Target: Rieske domain-containing protein, from Bacteria (the sequence may be one domain of it): MPKPKILFFLISLFFLAHCNDIHDVIPSIPVNIILDTNTDLANLGVGNSIICPKPGGYMGIVIYRSDLDRFFAFERTCSYYPNDTSAVEIEKGSNILYCPKCGSKYVITEDEAMVLQGPANMSLKSYRTFINSNRLYITN
Starting binder: DLIKKIRKLIKLIKQRIIALKKYYNIRKEVQKILNKSKKHSSKSKRLKKILKALKKLEKTIIIRIIKTIIKVIILVIKLKAA

Computed backbone of the complex, before any changes:
């Protein structure tokens, strides 16, 4: 019978080998964006999304406002990478994003833009966000 | 100014109701797609995860609406008392 310490070590090695960040497929660039919620985001109402008015990310950033002080940010690069290097667009009047090239659709549920319809099979890359005073910070 | 604060809160309630309608409509569409999908497939599992997330979010928004309505009522009482 194998010793239990050896079995535990082999199980740990298995988990380490399978611990991949699937969002590492999308090229990583530094992101550090600061937006004034009263001016830069003046037209972003609760429950709506806009394209970030400042450049950032690989192909741009979508900003979703779920409530007065709750903002979320997603990379526009379609997650069907490397097969599709197209920027997702906002489906007007909804919380759905779509890729015009491959046809994938994503639903925003706050901190995740989940795949509703393929061929993509993983969520969009998310960025960290926080509010301080009237400023929204978006970072890797 | 109490009147201005009350107006801002009412606008917020309206925005939250619009957001709630958007999530409800998406959830209904996702349910339709799920009903057509193959049982126990990876697509079915993904759609169920989306439904669960949408249901939680809708409940959160409803609670925020109710709390804000109560806040408006309290402010109206204060306005009438002044």
């Amino acid at each position: 019978m194998p010793k239990p310490k050896i079995l535990f070590f082999l199980i740990s090695l298995f988990f380490l080998a399978h611990c991949n960040d699937i969002h590492d497929v999308i090229p990583s660039i530094p992101v550090n964006i600061i937006l004034d919620t009263n001016t830069d985001l003046a037209n972003l109402g609760v429950g709506n999304s806009i394209i970030c008015p400042k450049p950032g990310g690989y192909m741009g950033i979508v900003i979703y406002r779920s409530d007065l002080d709750r903002f979320f940010a997603f990379e526009r690069t379609c997650s069907y990478y490397p097969n599709d290097t197209s920027a997702v667009e906002i489906e007007k009047g909804s919380n759905i994003l779509y890729c015009p090239k491959c046809g994938s659709k994503y639903v925003i549920t706050e901190d995740e833009a989940m795949v509703l319809q393929g061929p993509a099979n993983m969520s969009l890359k998310s960025y960290r966000t926080f509010i301080n005073s009237n400023r929204l910070y978006i970072t890797n | 100014d109490l009147i201005k604060k009350i107006r801002k809160l009412i606008k917020l309630i309206k925005q939250r109701i619009i957001a709630l309608k958007k999530y409800y409509n998406i959830r209904k569409e996702v349910q339709k797609i799920l009903n057509k999908s193959k049982k126990h497939s990876s697509k079915s599992k993904r759609l169920k995860k989306i439904l669960k997330a949408l249901k939680k979010l809708e409940k959160t928004i409803i609670i925020r609406i109710i709390k804000t309505i109560i806040k408006v009522i309290i402010l109206v009482i204060k306005l009438k008392a002044a």

All structures here are computed, and so are all outcomes: a structure prediction model rates the interface before and after each change, and the two ratings are compared, with nothing measured in a laboratory.

### Ala53 to Met

The first candidate changes Ala53 to Met, on the binder's second helix. It is more likely to bind than the starting design, by the model, and becomes the parent for what follows.

Ala53 already rests against the target's Thr109, but its side chain is a single methyl group and reaches little else. Met53 keeps Thr109 and adds the target's Met114. The likely reason for the gain is size: a longer, flexible, nonpolar side chain covers more of a surface that includes another nonpolar residue.

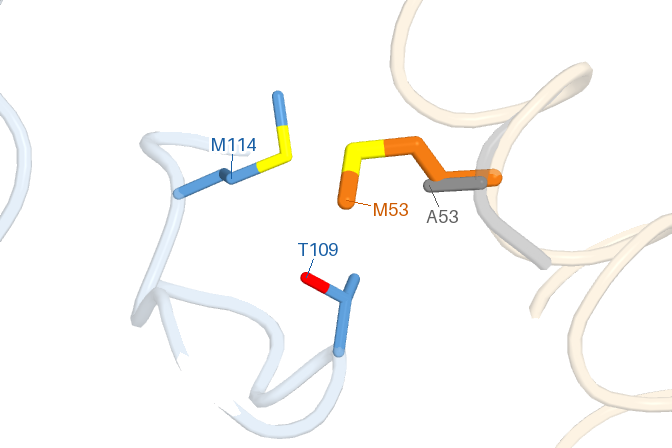
Binder Ala53 (gray) changed to Met (orange), beside the target's Thr109 and Met114 (blue). Each close-up shows one of several predicted models, with close polar atoms joined by dashes; the description keeps to bonds found in a majority of the models.

### Tyr23 to Val

Now Tyr23, on the binder's first helix, becomes Val. The predicted effect is neutral, so the parent stays as it is.

In the parent, Tyr23 hydrogen-bonds to the target's Tyr64 and Asn95 and to the backbone of Ile108, and it also packs against Asn95. Val23 has no polar group and is much shorter, so all that remains is a faint touch on Tyr64. Such a loss might be expected to cost something. Some contacts elsewhere shift too: Lys49 of the binder gains a salt bridge with the target's Glu112, while Lys22 loses its hydrogen bond to the backbone of Gly47. The contacts don't settle why the total barely moves.

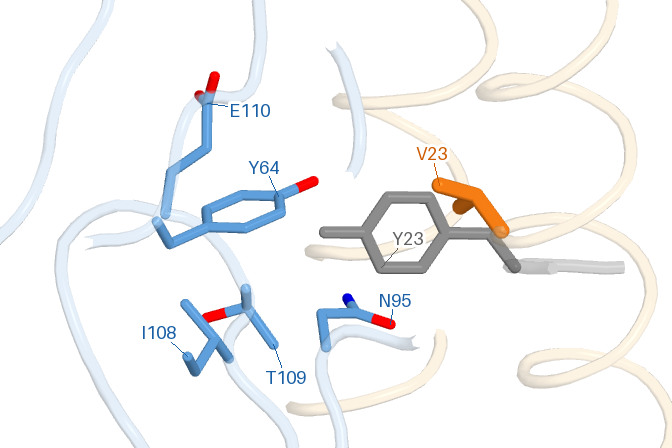
Binder Tyr23 changed to Val, near the target's Tyr64, Asn95 and Ile108.

### Tyr23 to Phe, with Leu54 to Met

This candidate pairs two changes, Tyr23 to Phe on the first helix and Leu54 to Met on the second. Together they are predicted to destabilize the complex, and the parent is kept.

Phe23 retains the aromatic ring but lacks the hydroxyl, and the hydrogen bonds to Tyr64, Asn95 and the Ile108 backbone disappear. Only light contact with those residues is left. Leu54, which merely grazes the target's Val107 and Thr109 in the parent, becomes a Met that packs against Val107. A new nonpolar contact therefore comes with a worse prediction. Because the changes arrive together, neither can be blamed from this candidate alone.

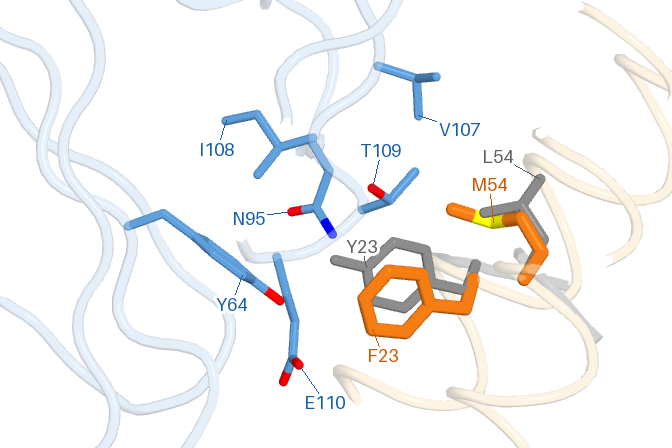
Binder Tyr23 changed to Phe and Leu54 to Met, near the target's Tyr64, Asn95, Val107 and Thr109.

### Val30 to Ile, with Ile50 to Val

Here one side chain grows as another shrinks: Val30 on the first helix becomes Ile, and Ile50 on the second becomes Val. Predicted binding is essentially unchanged, and the parent carries on.

Ile30 gains a proper contact with the target's Leu116, which Val30 only brushes. Val50 keeps Met114 but gives up Val107 and Leu116, both of which Ile50 reaches. A plausible reading is that the two changes in size offset each other, with nonpolar surface gained at one position and lost at the other. The pair was not separated, so this remains a guess.

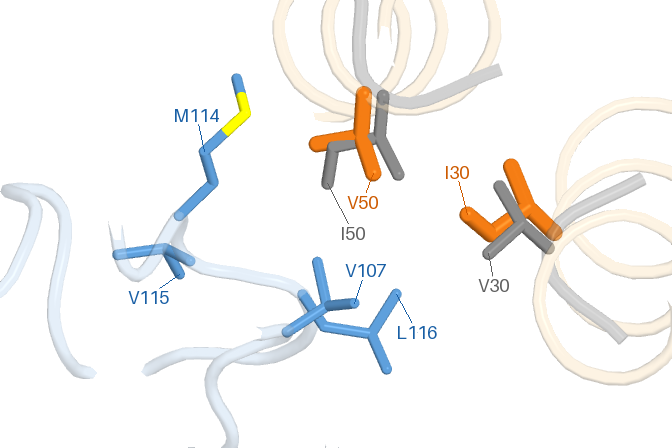
Binder Val30 changed to Ile and Ile50 to Val, near the target's Val107, Met114 and Leu116.

### Lys22 to Arg

Lys22, on the first helix, is exchanged for Arg, another positively charged residue. By the model, the candidate is about as likely to bind as the parent, which remains in place.

Lys22 hydrogen-bonds to the target's Asn48 and to the backbone of Gly47. Arg22 keeps both, adds a hydrogen bond to the backbone of Gly93, and packs against that glycine. The similar outcome probably reflects how much is conserved, since charge and the original hydrogen bonds both survive. The extra contact at Gly93 brings no clear predicted benefit.

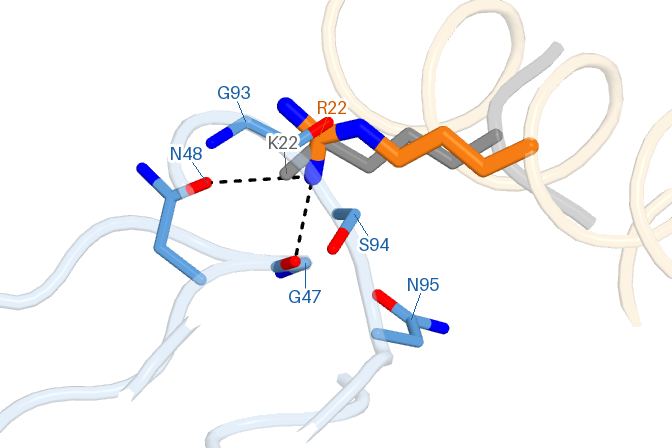
Binder Lys22 changed to Arg, near the target's Gly47, Asn48 and Gly93.

### Leu54 to Asn

Leu54 is now changed by itself, to Asn, which is polar and slightly smaller in reach. The predicted effect is close to nil, and the parent is retained.

The parent's Leu54 makes only light contact with the target's Val107 and Thr109, and Asn54 makes no steady contact at all. Having little to lose at this position may explain the flat result. Tyr23 does lose its contacts with Asn95 and the Ile108 backbone in this model, while Lys49 gains a salt bridge with Glu112, so the quiet outcome covers some rearrangement.

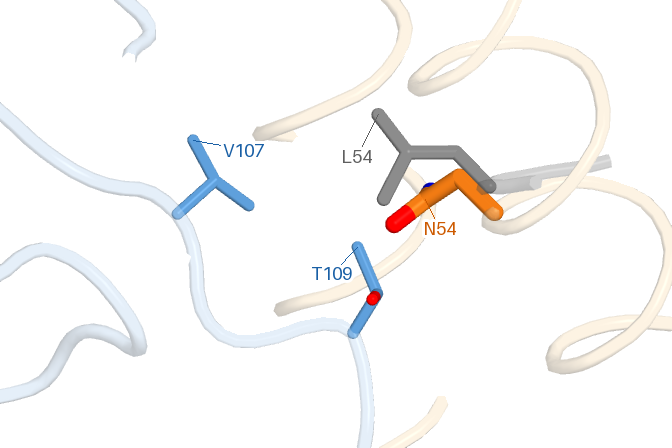
Binder Leu54 changed to Asn, near the target's Val107 and Thr109.

### Tyr23 to Phe

This candidate makes the Tyr23 to Phe change without any partner. It is predicted to bind about as well as the parent, which is not replaced.

Phe23 still packs against the target's Asn95, but the hydrogen bonds to Tyr64, Asn95 and the Ile108 backbone are gone. Keeping the aromatic ring in place may be part of why little changes, although Val23, with no ring, also came out level. The result also sheds light on the earlier pair: with Phe23 alone neutral, suspicion for that weaker prediction shifts toward Met54, or toward the combination.

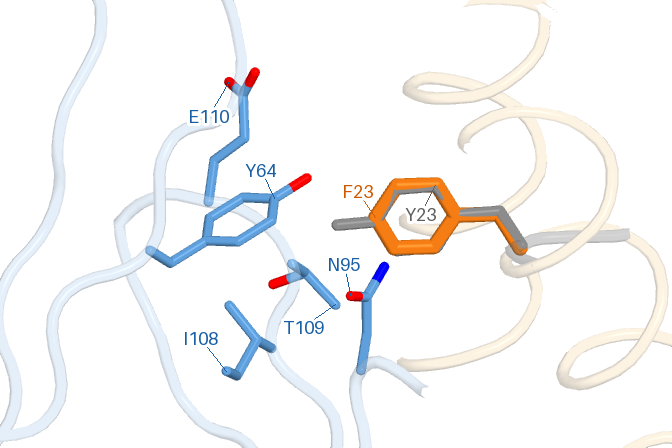
Binder Tyr23 changed to Phe, near the target's Tyr64, Asn95 and Ile108.

### Leu57 to Tyr

Leu57, on the second helix, becomes Tyr, which is larger, aromatic and carries a hydroxyl. Predicted binding is weaker, and the parent holds.

Leu57 packs against both Thr109 and Glu110 of the target. Tyr57 keeps Glu110 but loses Thr109. Its bulk may suit this spot less well than the compact leucine, and no new hydrogen bond appears to repay the loss. Elsewhere, Tyr23 loses its hydrogen bond to the Ile108 backbone and Ile50 loses Leu116, while Lys49 gains a salt bridge with Glu112.

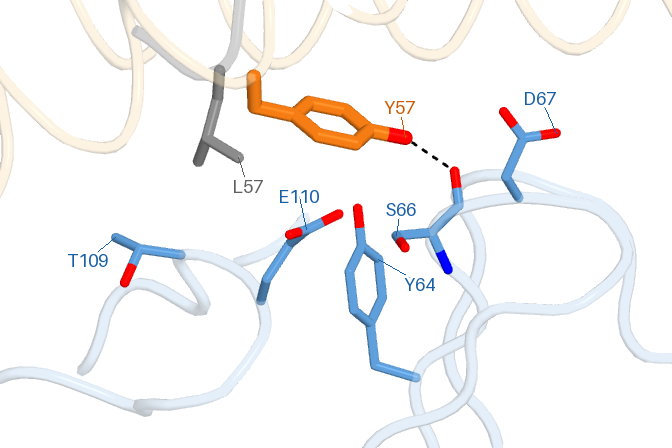
Binder Leu57 changed to Tyr, near the target's Thr109 and Glu110.

### Arg16 to Gln, with Ile50 to Leu

Two changes come together again: Arg16 to Gln on the first helix and Ile50 to Leu on the second. The pair is predicted to stabilize the complex, and this candidate becomes the new parent, carrying Met53, Gln16 and Leu50.

Arg16 forms a salt bridge with the target's Asp67; Gln16, which is uncharged, replaces it with a hydrogen bond to the same residue. Leu50 packs against Val107, Met114 and Leu116, exactly the residues Ile50 touches. Tyr23 also gains packing against Ile108. The listed contacts don't show a clear source for the improvement, and since the two changes are never tested apart, the credit belongs to the pair.

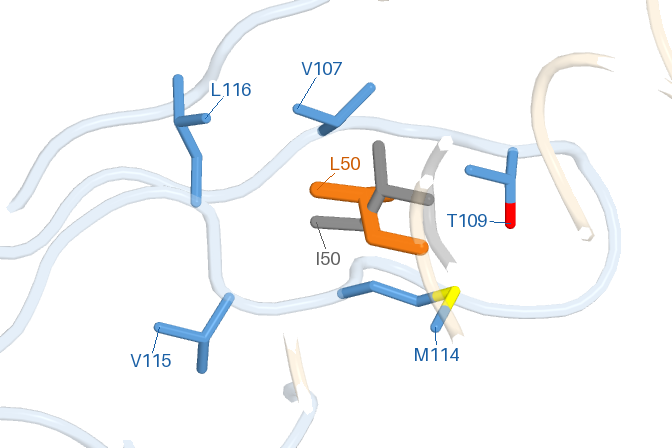
Binder Ile50 changed to Leu, near the target's Val107, Met114 and Leu116.

### Lys49 to Arg, with Lys67 to Glu

On the second helix, Lys49 becomes Arg and Lys67 becomes Glu. The model sees no real difference from the parent, which stays.

Lys49 packs against the target's Met114. Arg49 does the same and adds a salt bridge with Glu112, a natural match of opposite charges. Residue 67 has no steady contact with the target as either Lys or Glu, so even a reversal of charge there leaves the interface largely alone. The added salt bridge does not translate into a predicted gain, and Tyr23 loses its packing against Ile108.

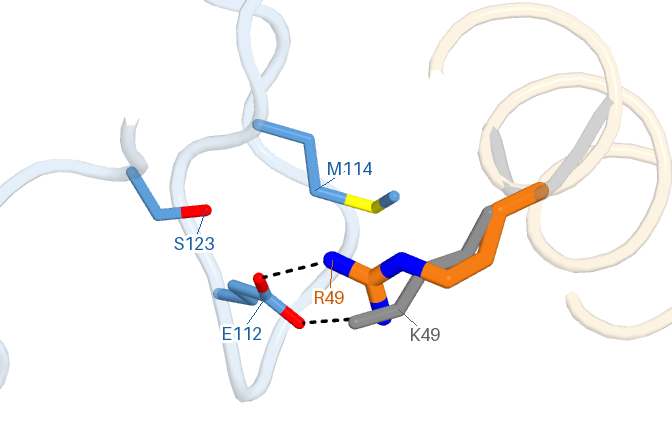
Binder Lys49 changed to Arg, near the target's Glu112 and Met114.

### Lys28 to Gln

Lys28, on the first helix, becomes Gln, removing a positive charge. The candidate is neither more nor less likely to bind, by the model, and the parent is unchanged.

Neither side chain has a steady contact with the target. With no partner to gain or lose, a neutral prediction is what one would expect.

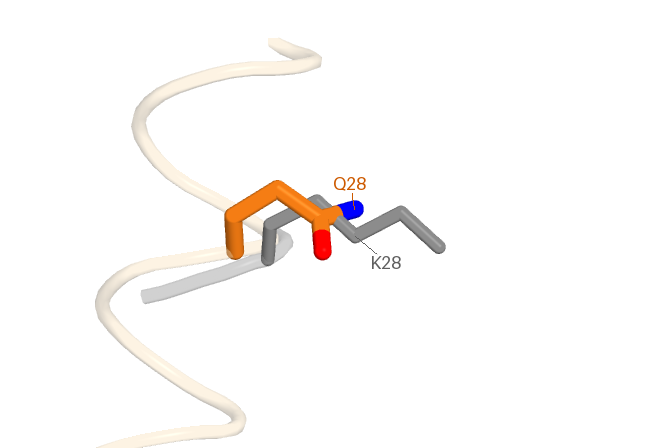
Binder Lys28 changed to Gln, with no target residue close enough to be drawn.

### Ala19 to Leu

Ala19, also on the first helix, grows into Leu. Predicted binding holds level, and the parent is kept.

Ala19 only skims the target's Gly47, whereas Leu19 packs against both Gly47 and Ser66. On paper this resembles Ala53 to Met, a small side chain enlarged to cover more surface, yet the predicted benefit is absent. One possible reason is that glycine and serine offer little nonpolar surface for a leucine to cover. Tyr23 also loses its packing against Ile108, while Lys49 gains a salt bridge with Glu112.

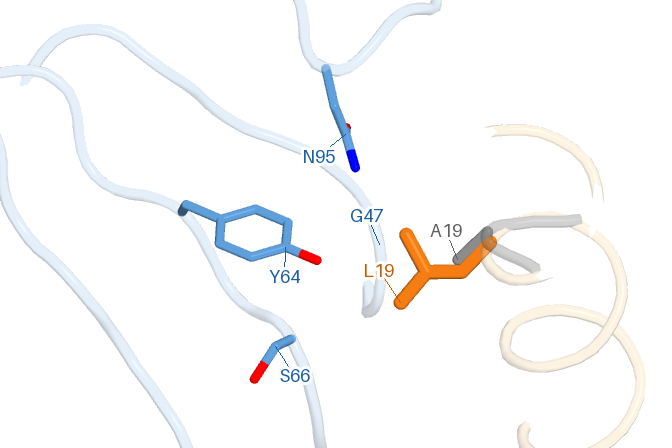
Binder Ala19 changed to Leu, near the target's Gly47 and Ser66.

### Lys49 to Arg

Lys49 to Arg is now tried alone. The predicted effect is again negligible, and the parent remains.

Arg49 keeps its packing against the target's Met114 and forms the salt bridge with Glu112, as it did alongside Glu67. Lysine and arginine carry the same charge, which probably makes them close to interchangeable here. A contact that looks attractive in the model need not improve the overall prediction.

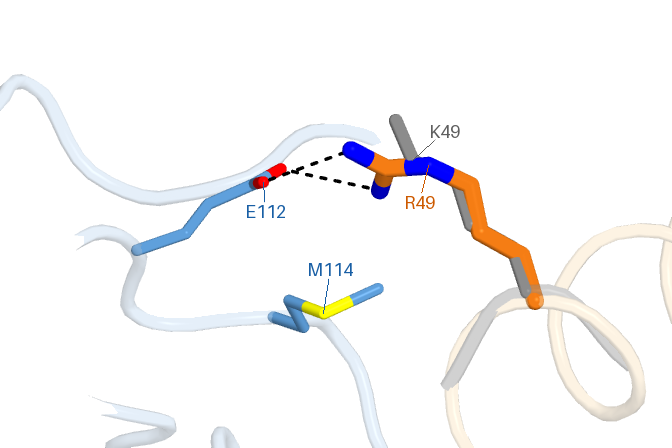
Binder Lys49 changed to Arg, near the target's Glu112 and Met114.

### Lys49 to Leu, with Arg64 to Gln

This candidate removes two positive charges from the second helix, changing Lys49 to Leu and Arg64 to Gln. It is less likely to bind, by the model, and the parent stands.

Leu49 still packs against the target's Met114. The larger loss is at residue 64: Arg64 forms salt bridges with Asp67 and Glu110, although it also sits near the like-charged Arg70, and Gln64 only lightly touches this area. Gln16 loses its hydrogen bond to Asp67 as well. Losing positive charge beside acidic target residues is a reasonable explanation, but the two changes are not separated.

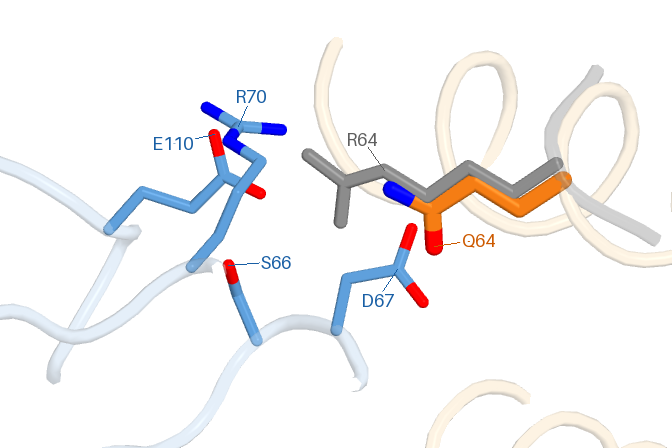
Binder Arg64 changed to Gln, near the target's Asp67, Arg70 and Glu110.

### Gln16 to Asn, with Lys22 to Glu

On the first helix, Gln16 is shortened to Asn and Lys22 is reversed in charge to Glu. The predicted effect is negative, and the parent is not replaced.

Asn16 loses the hydrogen bond to the target's Asp67 and only grazes Val46 and Ser66. Glu22 loses the hydrogen bonds to Asn48 and the Gly47 backbone, keeping slight contact with Ser94 and Asn95. The lost hydrogen bonds probably contribute, but how much each change matters cannot be read from the pair.

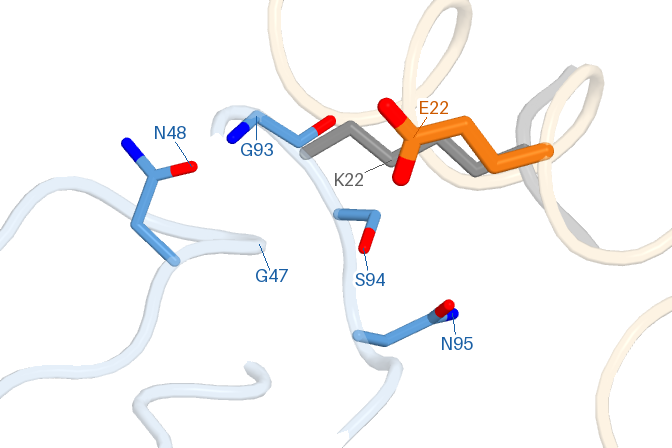
Binder Lys22 changed to Glu, near the target's Gly47, Asn48, Ser94 and Asn95.

### Gln16 to Phe

Gln16 now becomes Phe, exchanging a polar side chain for a large aromatic one. The model rates the candidate level with the parent, which continues.

The hydrogen bond to the target's Asp67 is lost, but Phe16 packs against Val46 and Asp67. New packing may make up for the missing polar contact. Since losing that hydrogen bond is tolerated here, it seems less likely to account alone for the weaker prediction with Asn16 and Glu22.

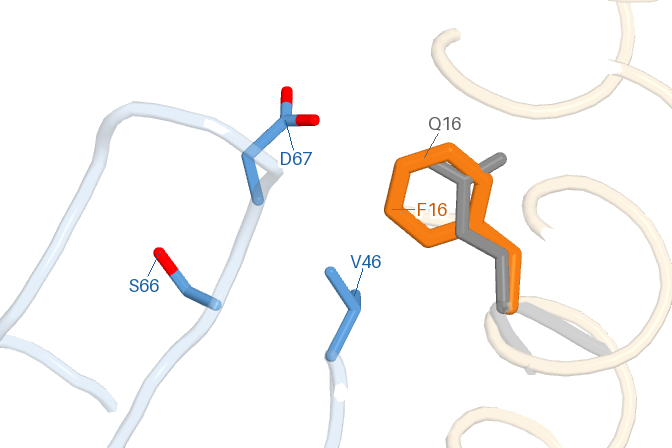
Binder Gln16 changed to Phe, near the target's Val46, Ser66 and Asp67.

### Lys8 to Arg, with Leu54 to Phe

Lys8, near the start of the first helix, becomes Arg, and Leu54 on the second becomes Phe. Predicted binding is far weaker, and the parent is retained.

Lys8 barely meets the target's Leu68, and Arg8 has no steady contact. Phe54 packs against Val107 and Thr109, which Leu54 only grazes. Yet Tyr23 loses its packing and hydrogen bond with Asn95 and its hydrogen bond to the Ile108 backbone. The bulk of Phe54 may disturb the fit between the helices and the target, though the pair leaves this unproven.

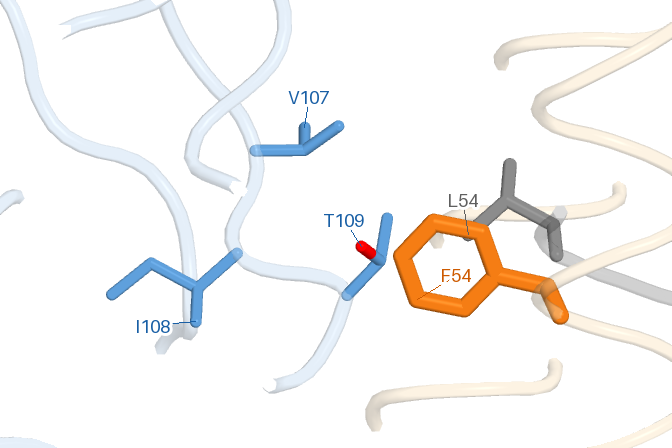
Binder Leu54 changed to Phe, near the target's Val107, Ile108 and Thr109.

### Lys49 to Arg, with Lys78 to Met

Lys49 to Arg returns, this time with Lys78 to Met farther along the second helix. The candidate is predicted to bind about as well as the parent, so the parent stays.

Arg49 once more pairs with the target's Glu112 and packs against Met114. Residue 78 has no steady contact as Lys or Met, which fits its apparent lack of influence. Gln16 gains a hydrogen bond to the Ser66 backbone, again without a predicted benefit.

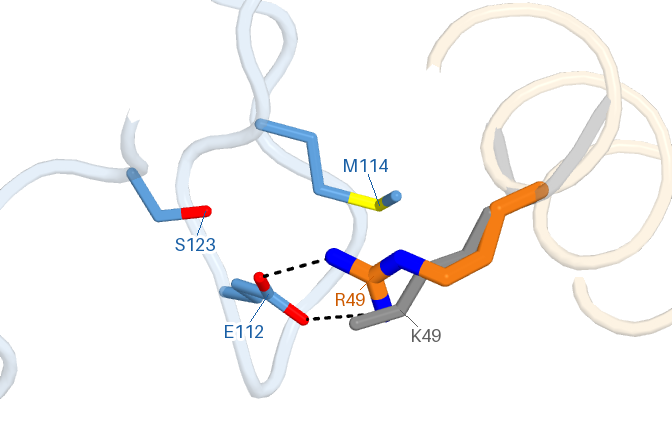
Binder Lys49 changed to Arg, near the target's Glu112 and Met114.

### The best design and what this target wants

The overall best is the last parent, with Ala53 to Met, Arg16 to Gln and Ile50 to Leu. Its predicted binding is far stronger than the starting design's.

Final binder: DLIKKIRKLIKLIKQQIIALKKYYNIRKEVQKILNKSKKHSSKSKRLKKLLKMLKKLEKTIIIRIIKTIIKVIILVIKLKAA

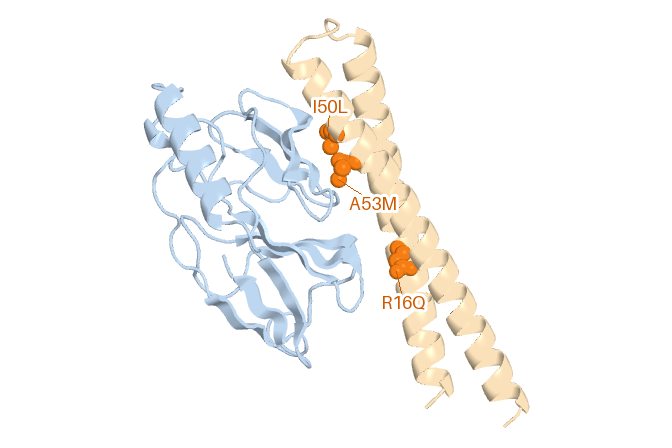
The whole final complex, with the target pale blue, the binder pale orange and the side chains that differ from the start shown as orange spheres.

The predictions favor a nonpolar center on the second helix. Residues 50 and 53 face the target's Val107, Thr109, Met114 and Leu116; Met suits 53 better than Ala, and Leu at 50 belongs to a successful pair. Leu57 is better left alone than changed to Tyr. At 54, enlarging the side chain looks risky: Met and Phe both appear in weaker candidates, though never alone, while Asn is tolerated.

Around this center, positive charge seems useful. Residue 22 works as Lys or Arg near Gly47 and Asn48, and Glu there is best avoided, with the caution that it was tried only alongside another change. Arg64 faces Asp67 and Glu110 and is probably worth keeping. Residue 49 accepts Lys or Arg equally; Leu there was tested only together with the loss of Arg64.

Other positions are more forgiving. Residue 16 accepts Gln or Phe, and residue 23 tolerates Phe or Val despite the many contacts of Tyr. Residue 19 gains nothing clear from Leu, and changes at 28, 67 and 78, away from the target, have no visible effect. The broader lesson is that an added contact is not a reliable sign of a better prediction: what matters is whether the whole interface still fits.